# Changing a minibinder against ketosteroid isomerase

The target is ketosteroid isomerase from Yersiniaceae.

Target sequence: MTETERQHARFDVIKTYYSKLDAQDATLLDLFSDDVALFFPKYGVSRGKAELGNLGKRLGKEVVRFEHDTENFRYVCHGDTMVIEGGVKGVMQNGDRFPVGDDSYHLFCTVFEFDGDLICRMHTYIDPDYNHQDARRVANYSRKVQATRT

Starting binder sequence: VLELFDELDEADDAGMSKEDKRKKLEKIAKKAERMLKKGGLSDNEVLSVRRALFIARLGLRALQ

The predicted pose of the binder on its target:
């Protein structure tokens, strides 16, 4: 297998992971090594396939549906590491769609590492504030600052 | 519906054996399946129950 063929096979595994995640297909676990190293912002680091269920549980308290734009993913790779840049949208527990504003995706970067064709490391870097709760908090700060200037 | 996510949290109790966790997750999955079959849920509630079902199934697969 050529280096290019290996890169394409690994990229296909990544796209399959997100497709199964969006379809809510539990066989996505078969794409991972048993001792996979995980990271997600705010929830931290963890290890093992079982922690994917825990991550899904924590996220499911806020987000009930993800829709990843796998057709437009970009990657950079070196050795067994592949970094994905992409977009996602979805539906919150309260029925709101994200991202706010309708015309773009919520952007993210995920660092994958492979053992053969199995994912052995997945570190996700995304803003977890999907429905922009911080915007209200920031607006309150802005009103306070403007009042002191005028 | 949100009770399903509370039940999922309980299945993550550090003192729970693998077998007890498996039984809890199976019960949650069956409950979610019954709720979907019975009907009467709003569109958003259906999405939430489907999400809980998926999470229970992930947990069960991870225990195999």
């Amino acid at each position: 297998m050529t280096e290019t063929e290996r890169q394409h096979a690994r990229f296909d595994v990544i796209k399959t992971y997100y497709s199964k995640l969006d379809a809510q297909d539990a066989t996505l676990l078969d794409l991972f090594s048993d001792d996979v190293a995980l990271f997600f912002p705010k929830y931290g680091v963890s290890r093992g396939k079982a922690e994917l269920g825990n991550l899904g549980k924590r996220l499911g308290k806020e987000v009930v549906r993800f829709e990843h734009d796998t057709e437009n993913f970009r990657y950079v790779c070196h050795g067994d590491t592949m970094v994905i840049e992409g977009g996602v949208k979805g539906v919150m527990q309260n029925g709101d769609r994200f991202p706010v504003g309708d015309d773009s995706y919520h952007l993210f970067c995920t660092v994958f590492e492979f053992d053969g064709d199995l994912i052995c490391r997945m570190h996700t870097y995304i803003d977890p504030d999907y429905n922009h709760q911080d915007a209200r908090r920031v607006a309150n700060y802005s009103r306070k600052v403007q009042a002191t200037r005028t | 519906v949100l009770e399903l996510f509370d039940e999922l949290d309980e299945a993550d109790d550090a003192g729970m054996s693998k077998e007890d966790k498996r039984k809890k997750l199976e019960k949650i999955a069956k409950k979610a399946e019954r709720m979907l079959k019975k009907g009467g849920l709003s569109d958003n509630e259906v999405l939430s129950v489907r999400r809980a079902l998926f999470i229970a199934r992930l947990g069960l697969r991870a225990l195999q």

All structures and binding effects described here are predicted by computation, and none is measured in a laboratory.

## Mutant 1: A62→S

Would A62→S strengthen how the binder grips the target?

Prediction: No, binding stays roughly where it was. A62, on the binder's third helix, rests against target A50, and serine does the same. The added hydroxyl is small enough to fit but finds no new partner. The starting design remains the incumbent, the best design so far, on which the next change is made.

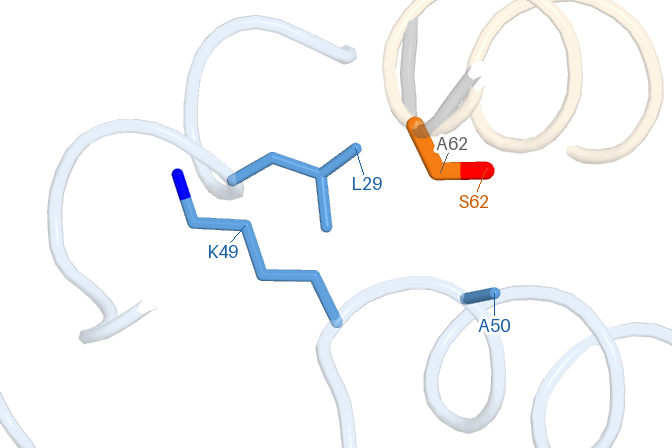
Binder A62→S beside target L29, K49 and A50, with the old side chain gray, the new one orange and the target's residues blue. Only one of the repeated predictions is pictured each time, with dashes for its possible hydrogen bonds; the discussion ignores those that don't recur across predictions.

## Mutant 2: R51→E

What is the expected effect of R51→E on binding?

Prediction: Neutral. In the binder's third helix, R51 packs against target V64 and F66. Glutamate keeps V64, loses F66, reaches G60 and hydrogen-bonds to Q24. Since reversing the charge matters so little, the arginine's positive charge is probably not essential. The incumbent stays.

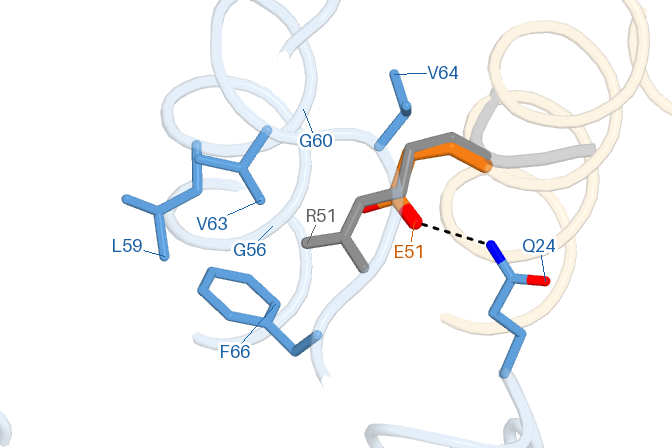
Binder R51→E among target Q24, G60, V64 and F66.

## Mutant 3: N44→Q

Does the N44→Q mutant bind the target less well than the incumbent?

Prediction: No, it binds better. N44, near the start of the binder's third helix, hydrogen-bonds to the backbone of target Q93. Glutamine keeps that bond, adds another to the backbone of M92 and packs against G95. Its extra methylene probably lets the amide reach further along this stretch of backbone. The mutant becomes the incumbent, carrying Q44 forward.

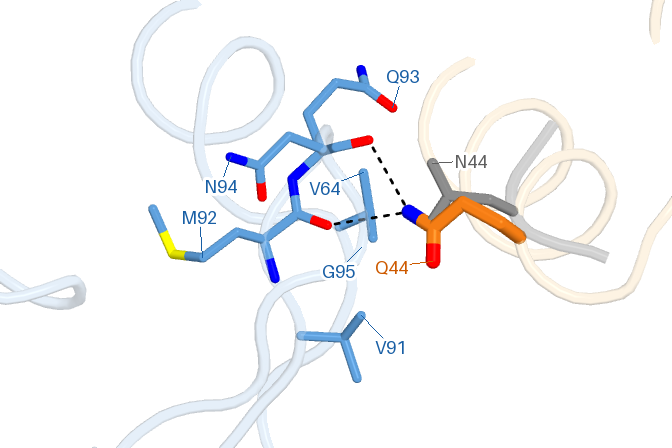
Binder N44→Q beside target M92, Q93, N94 and G95.

## Mutant 4: R61→K

Is R61→K expected to tighten the binder's hold?

Prediction: No, the hold is much the same. Late in the binder's third helix, R61 lies against target A26, T27 and L29 and forms a salt bridge with D30. Lysine also offers a long stalk with a positive tip, and it preserves all these contacts. The incumbent keeps R61.

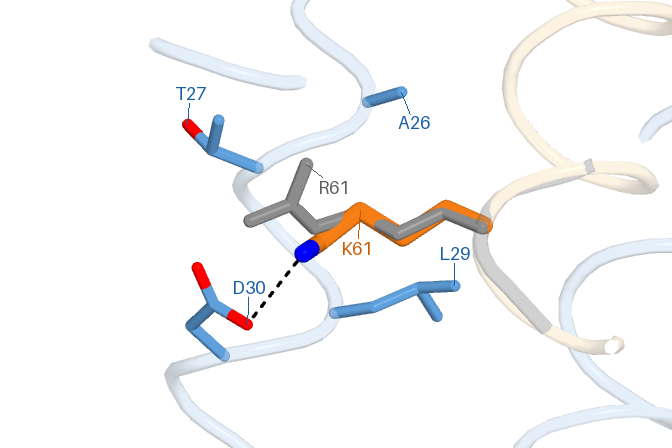
Binder R61→K with target A26, T27, L29 and D30.

## Mutant 5: R50→Q

How does R50→Q affect modelled binding?

Prediction: Neutral. R50, on the binder's third helix, only grazes target Q24, as does the glutamine replacing it. A side chain at the edge of the interface likely has little to lose by giving up its charge. The change is not kept.

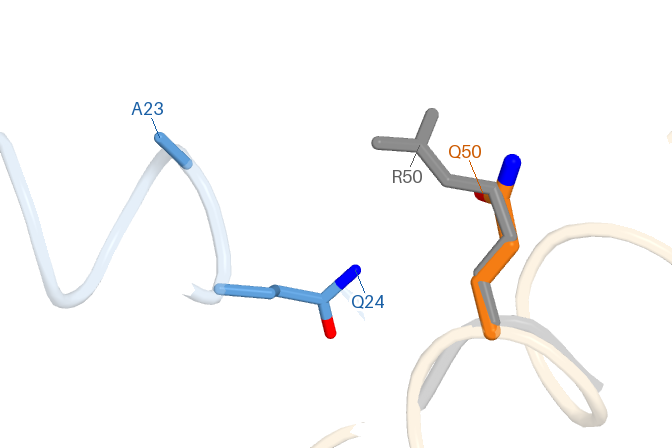
Binder R50→Q near target A23 and Q24.

## Mutant 6: A62→M

Is the A62→M mutant a weaker binder than the incumbent?

Prediction: Yes, it binds less well. Where the binder's alanine meets only target A50, methionine also reaches L29 and K49. Elsewhere, however, binder L8 loses target K57, binder R51 loses target F66, and binder L58 loses target G53. The larger side chain may nudge the binder out of its seat, costing more than the local packing earns. A62 stays.

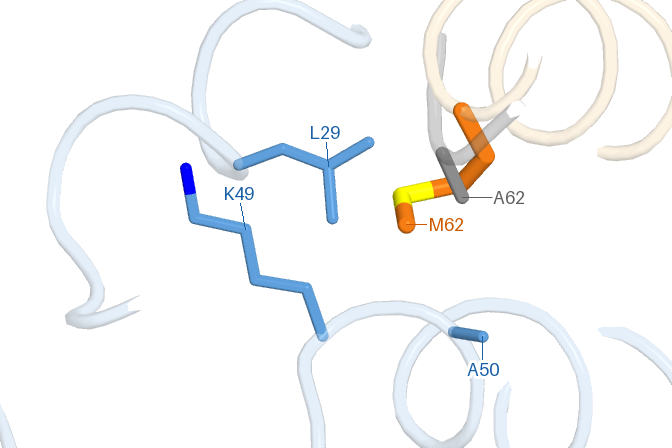
Binder A62→M beside target L29, K49 and A50.

## Mutant 7: R51→M

Would R51→M give the binder a firmer grip?

Prediction: Yes, it strengthens binding. The binder's arginine lies against target V64 and F66, whereas methionine lies against G60 and V64. Glutamate also reaches G60 and V64 without benefit, so those contacts alone do not explain the gain. More likely, an uncharged, flexible side chain suits this nonpolar patch better than a charge of either sign. The new incumbent carries both Q44 and M51.

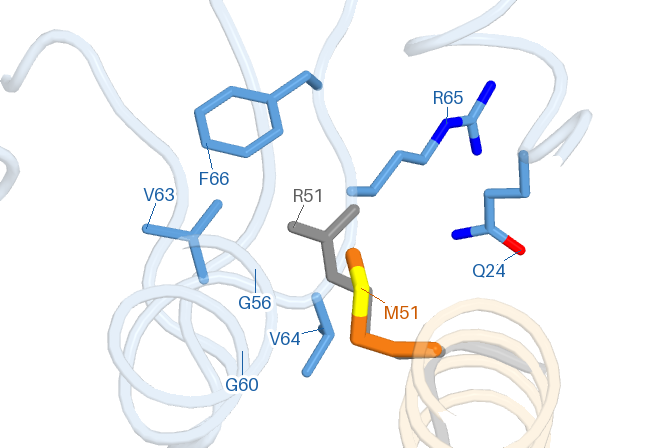
Binder R51→M among target G60, V64 and F66.

## Mutant 8: R61→K

With M51 now in the binder, what does R61→K do to computed binding?

Prediction: The effect is neutral. Lysine again matches arginine, packing against target A26, T27 and L29 and pairing with D30. Either positive side chain appears to serve, whether binder position 51 holds arginine or methionine. The incumbent is unchanged.

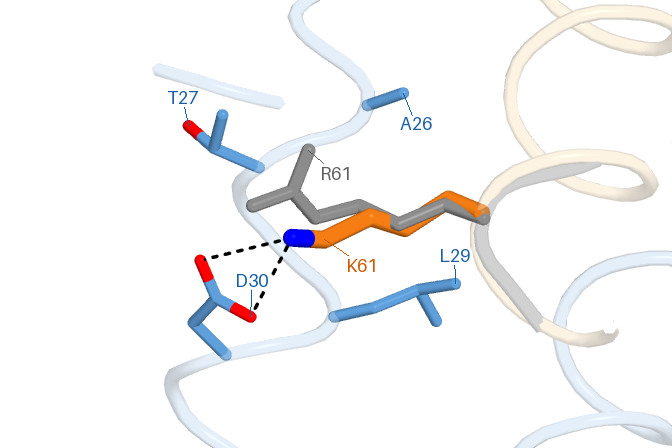
Binder R61→K alongside target A26, T27, L29 and D30.

## Mutant 9: D12→E

Does the D12→E mutant hold the target less well than the incumbent?

Prediction: No, just as well. D12, on the binder's first helix, packs against target K57 and forms a salt bridge with it. The longer glutamate keeps both interactions, adds a salt bridge to R58, and both touches and hydrogen-bonds to N54. These additions bring no clear gain, perhaps because water competes for polar groups at the surface. D12 is retained.

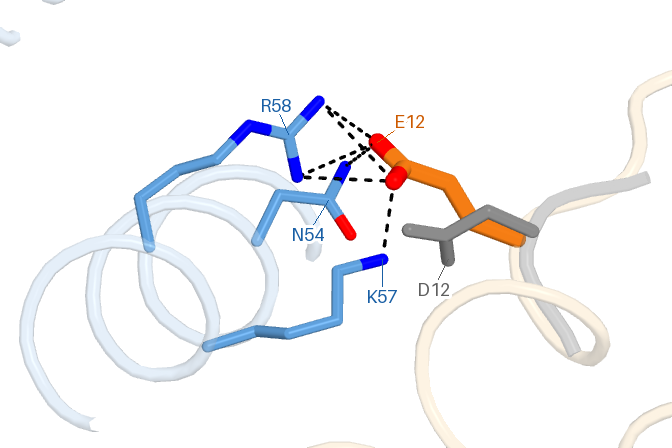
Binder D12→E facing target N54, K57 and R58.

## Mutant 10: A62→K

Is A62→K expected to strengthen the binder's grip?

Prediction: No, it weakens the grip. Lysine keeps the alanine's contact with target A50 and extends to K49, while binder L47 picks up target R65. A positive charge near K49 may be unfavorable, but uncharged methionine also does poorly here and serine is tolerated, so size is the simpler inference. The incumbent keeps its alanine.

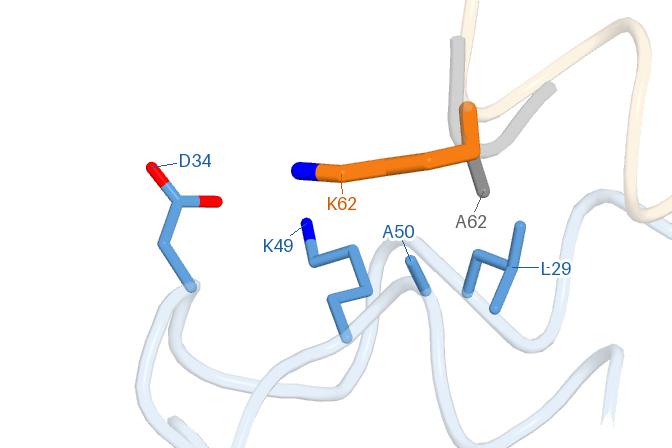
Binder A62→K near target L29, D34, K49 and A50.

## Mutant 11: F54→V

What is the modelled effect of F54→V on binding?

Prediction: Strongly negative. In the middle of the binder's third helix, F54 spreads its ring across target L21, Q24, D25, A26 and L28. Valine touches only Q24. Although still hydrophobic, it seems far too short to fill the space or reach the target's leucines. The incumbent retains F54.

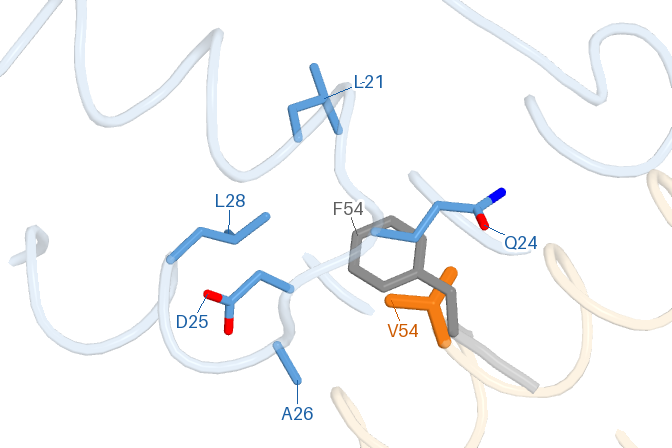
Binder F54→V with target L21, Q24, D25, A26 and L28.

## Mutant 12: D12→T

Does the D12→T mutant fall behind the incumbent in binding?

Prediction: No, it binds about as well. The binder's aspartate has packing and a salt bridge with target K57, and threonine replaces these with a hydrogen bond to the same lysine. Together with the glutamate result, this suggests that a polar partner is enough and a negative charge is optional. The incumbent stays.

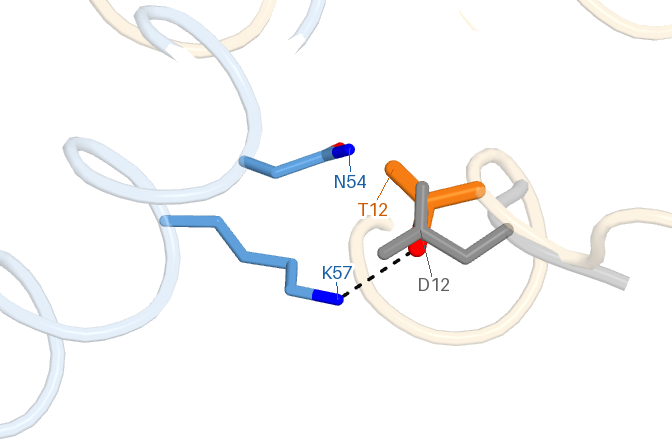
Binder D12→T near target N54 and K57.

## Mutant 13: D9→E

Would D9→E improve the binder's hold on the target?

Prediction: No, binding hardly moves. D9, on the binder's first helix, forms a salt bridge with target K61, and glutamate maintains it. The flexible lysine can presumably meet an acid of either length. Binder M51 loses its contact with target G60, at no evident cost. The change is not carried forward.

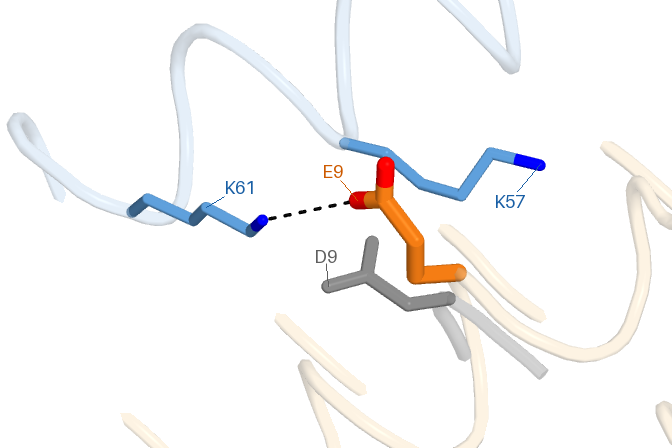
Binder D9→E facing target K57 and K61.

## Mutant 14: L58→D

How does L58→D affect computed binding?

Prediction: The effect is strongly negative. L58, one helical turn beyond F54 in the binder, nestles against target A26, L28 and L29. With aspartate there, the binder cannot be placed on the target with confidence, so its new contacts are unknown. A plausible cause is that a short, charged group must shed water to enter a hydrophobic patch that offers nothing in return. L58 stays.

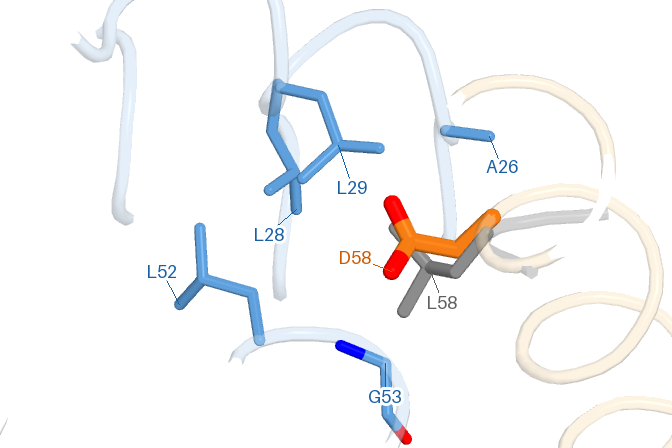
Binder L58→D laid onto the earlier design's pose, near target A26, L28, L29, L52 and G53.

## Mutant 15: F5→N

Does the F5→N mutant bind less well than the incumbent?

Prediction: No, about equally well. F5, early in the binder's first helix, rests on target G60. Asparagine gives up that contact and merely brushes Q93, and binder A62 also loses touch with target A50. Neither contact seems to contribute much, so this phenylalanine appears far more dispensable than F54. The incumbent is unchanged.

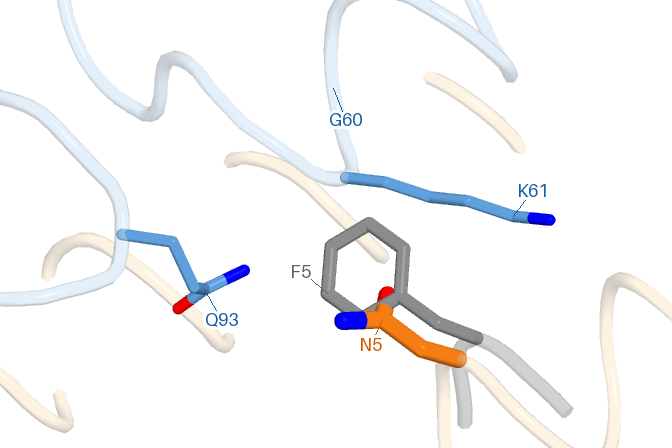
Binder F5→N near target G60, K61 and Q93.

## Mutant 16: R50→H

Is R50→H expected to make the grip any stronger?

Prediction: No, it stays about the same. Histidine, like the binder's original arginine, makes only glancing contact with target Q24. Trading a long charged chain for a compact ring probably matters little so far out on the rim. The incumbent keeps R50.

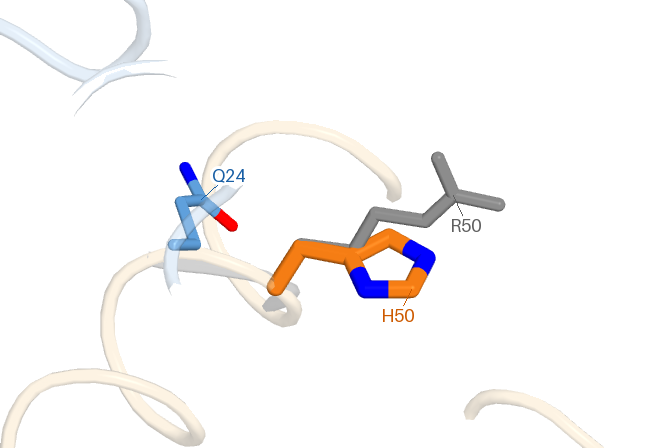
Binder R50→H near target Q24.

## Mutant 17: L58→M

What does L58→M do to modelled binding?

Prediction: Its effect is neutral. The binder's leucine packs against target A26, L28 and L29, and methionine holds on to A26 and L28 while losing L29. Set beside the aspartate result, this suggests that a sizeable hydrophobic side chain matters more than its exact shape. The incumbent retains leucine.

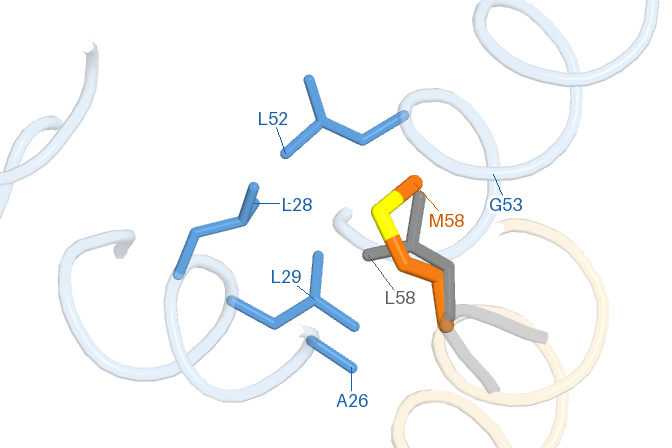
Binder L58→M among target A26, L28, L29, L52 and G53.

## Mutant 18: R50→Q

Now that the binder carries M51, does the R50→Q mutant bind less well than the incumbent?

Prediction: No, just as well. Glutamine and arginine once again only skim target Q24. The neighboring methionine does not appear to give binder position 50 any greater role. The incumbent stays.

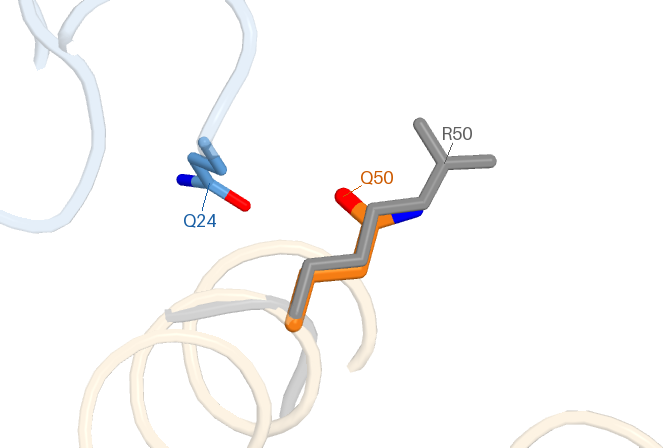
Binder R50→Q beside target Q24.

## Mutant 19: F54→I

Would F54→I strengthen the binder's hold on the target?

Prediction: No, it greatly weakens the hold. Isoleucine keeps the phenylalanine's contacts with target Q24, D25 and A26 but misses L21 and L28. It covers more surface than valine, yet both lose those leucines, which points to the ring's reach as the important feature. Both also branch close to the backbone, which may suit the binder's helix less well. F54 stays.

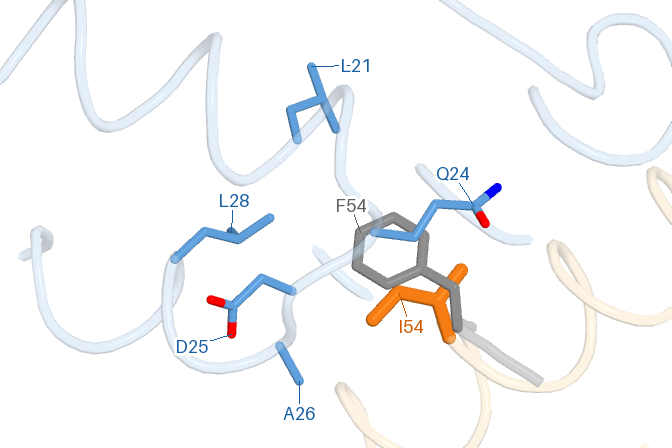
Binder F54→I with target L21, Q24, D25, A26 and L28.

## The best design

The last incumbent is the best design overall. It differs from the start by N44→Q and R51→M, is predicted to bind far better, and has a confidently modelled interface.

Final binder sequence: VLELFDELDEADDAGMSKEDKRKKLEKIAKKAERMLKKGGLSDQEVLSVRMALFIARLGLRALQ

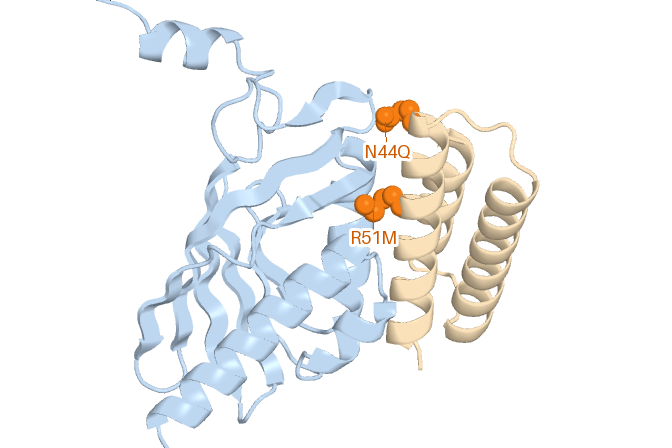
The whole final complex, with the target pale blue, the binder pale orange and the changed side chains Q44 and M51 as orange spheres.

## What this target wants from a binder

The predictions favor an interface carried by the binder's third helix, anchored at positions 54 and 58. Position 54 does best with phenylalanine, which reaches target L21 and L28. Position 58 needs a hydrophobic side chain, leucine or methionine, against target A26 and L28.

They also favor glutamine at binder position 44, hydrogen-bonding to the backbone of target M92 and Q93, and methionine at 51, against target V64. Position 62 should stay small, as alanine or serine. At 61, arginine and lysine pair equally well with target D30, though no uncharged residue is tested. Binder L8, L47, S48 and I55 also contact the target, but they are never changed, so their importance is unknown.

Binder positions 5, 9, 12 and 50 tolerate every change tried, and extra polar contacts from position 12 bring no clear predicted benefit. The changes the predictions disfavor are valine or isoleucine at 54, aspartate at 58, and long side chains such as methionine or lysine at 62.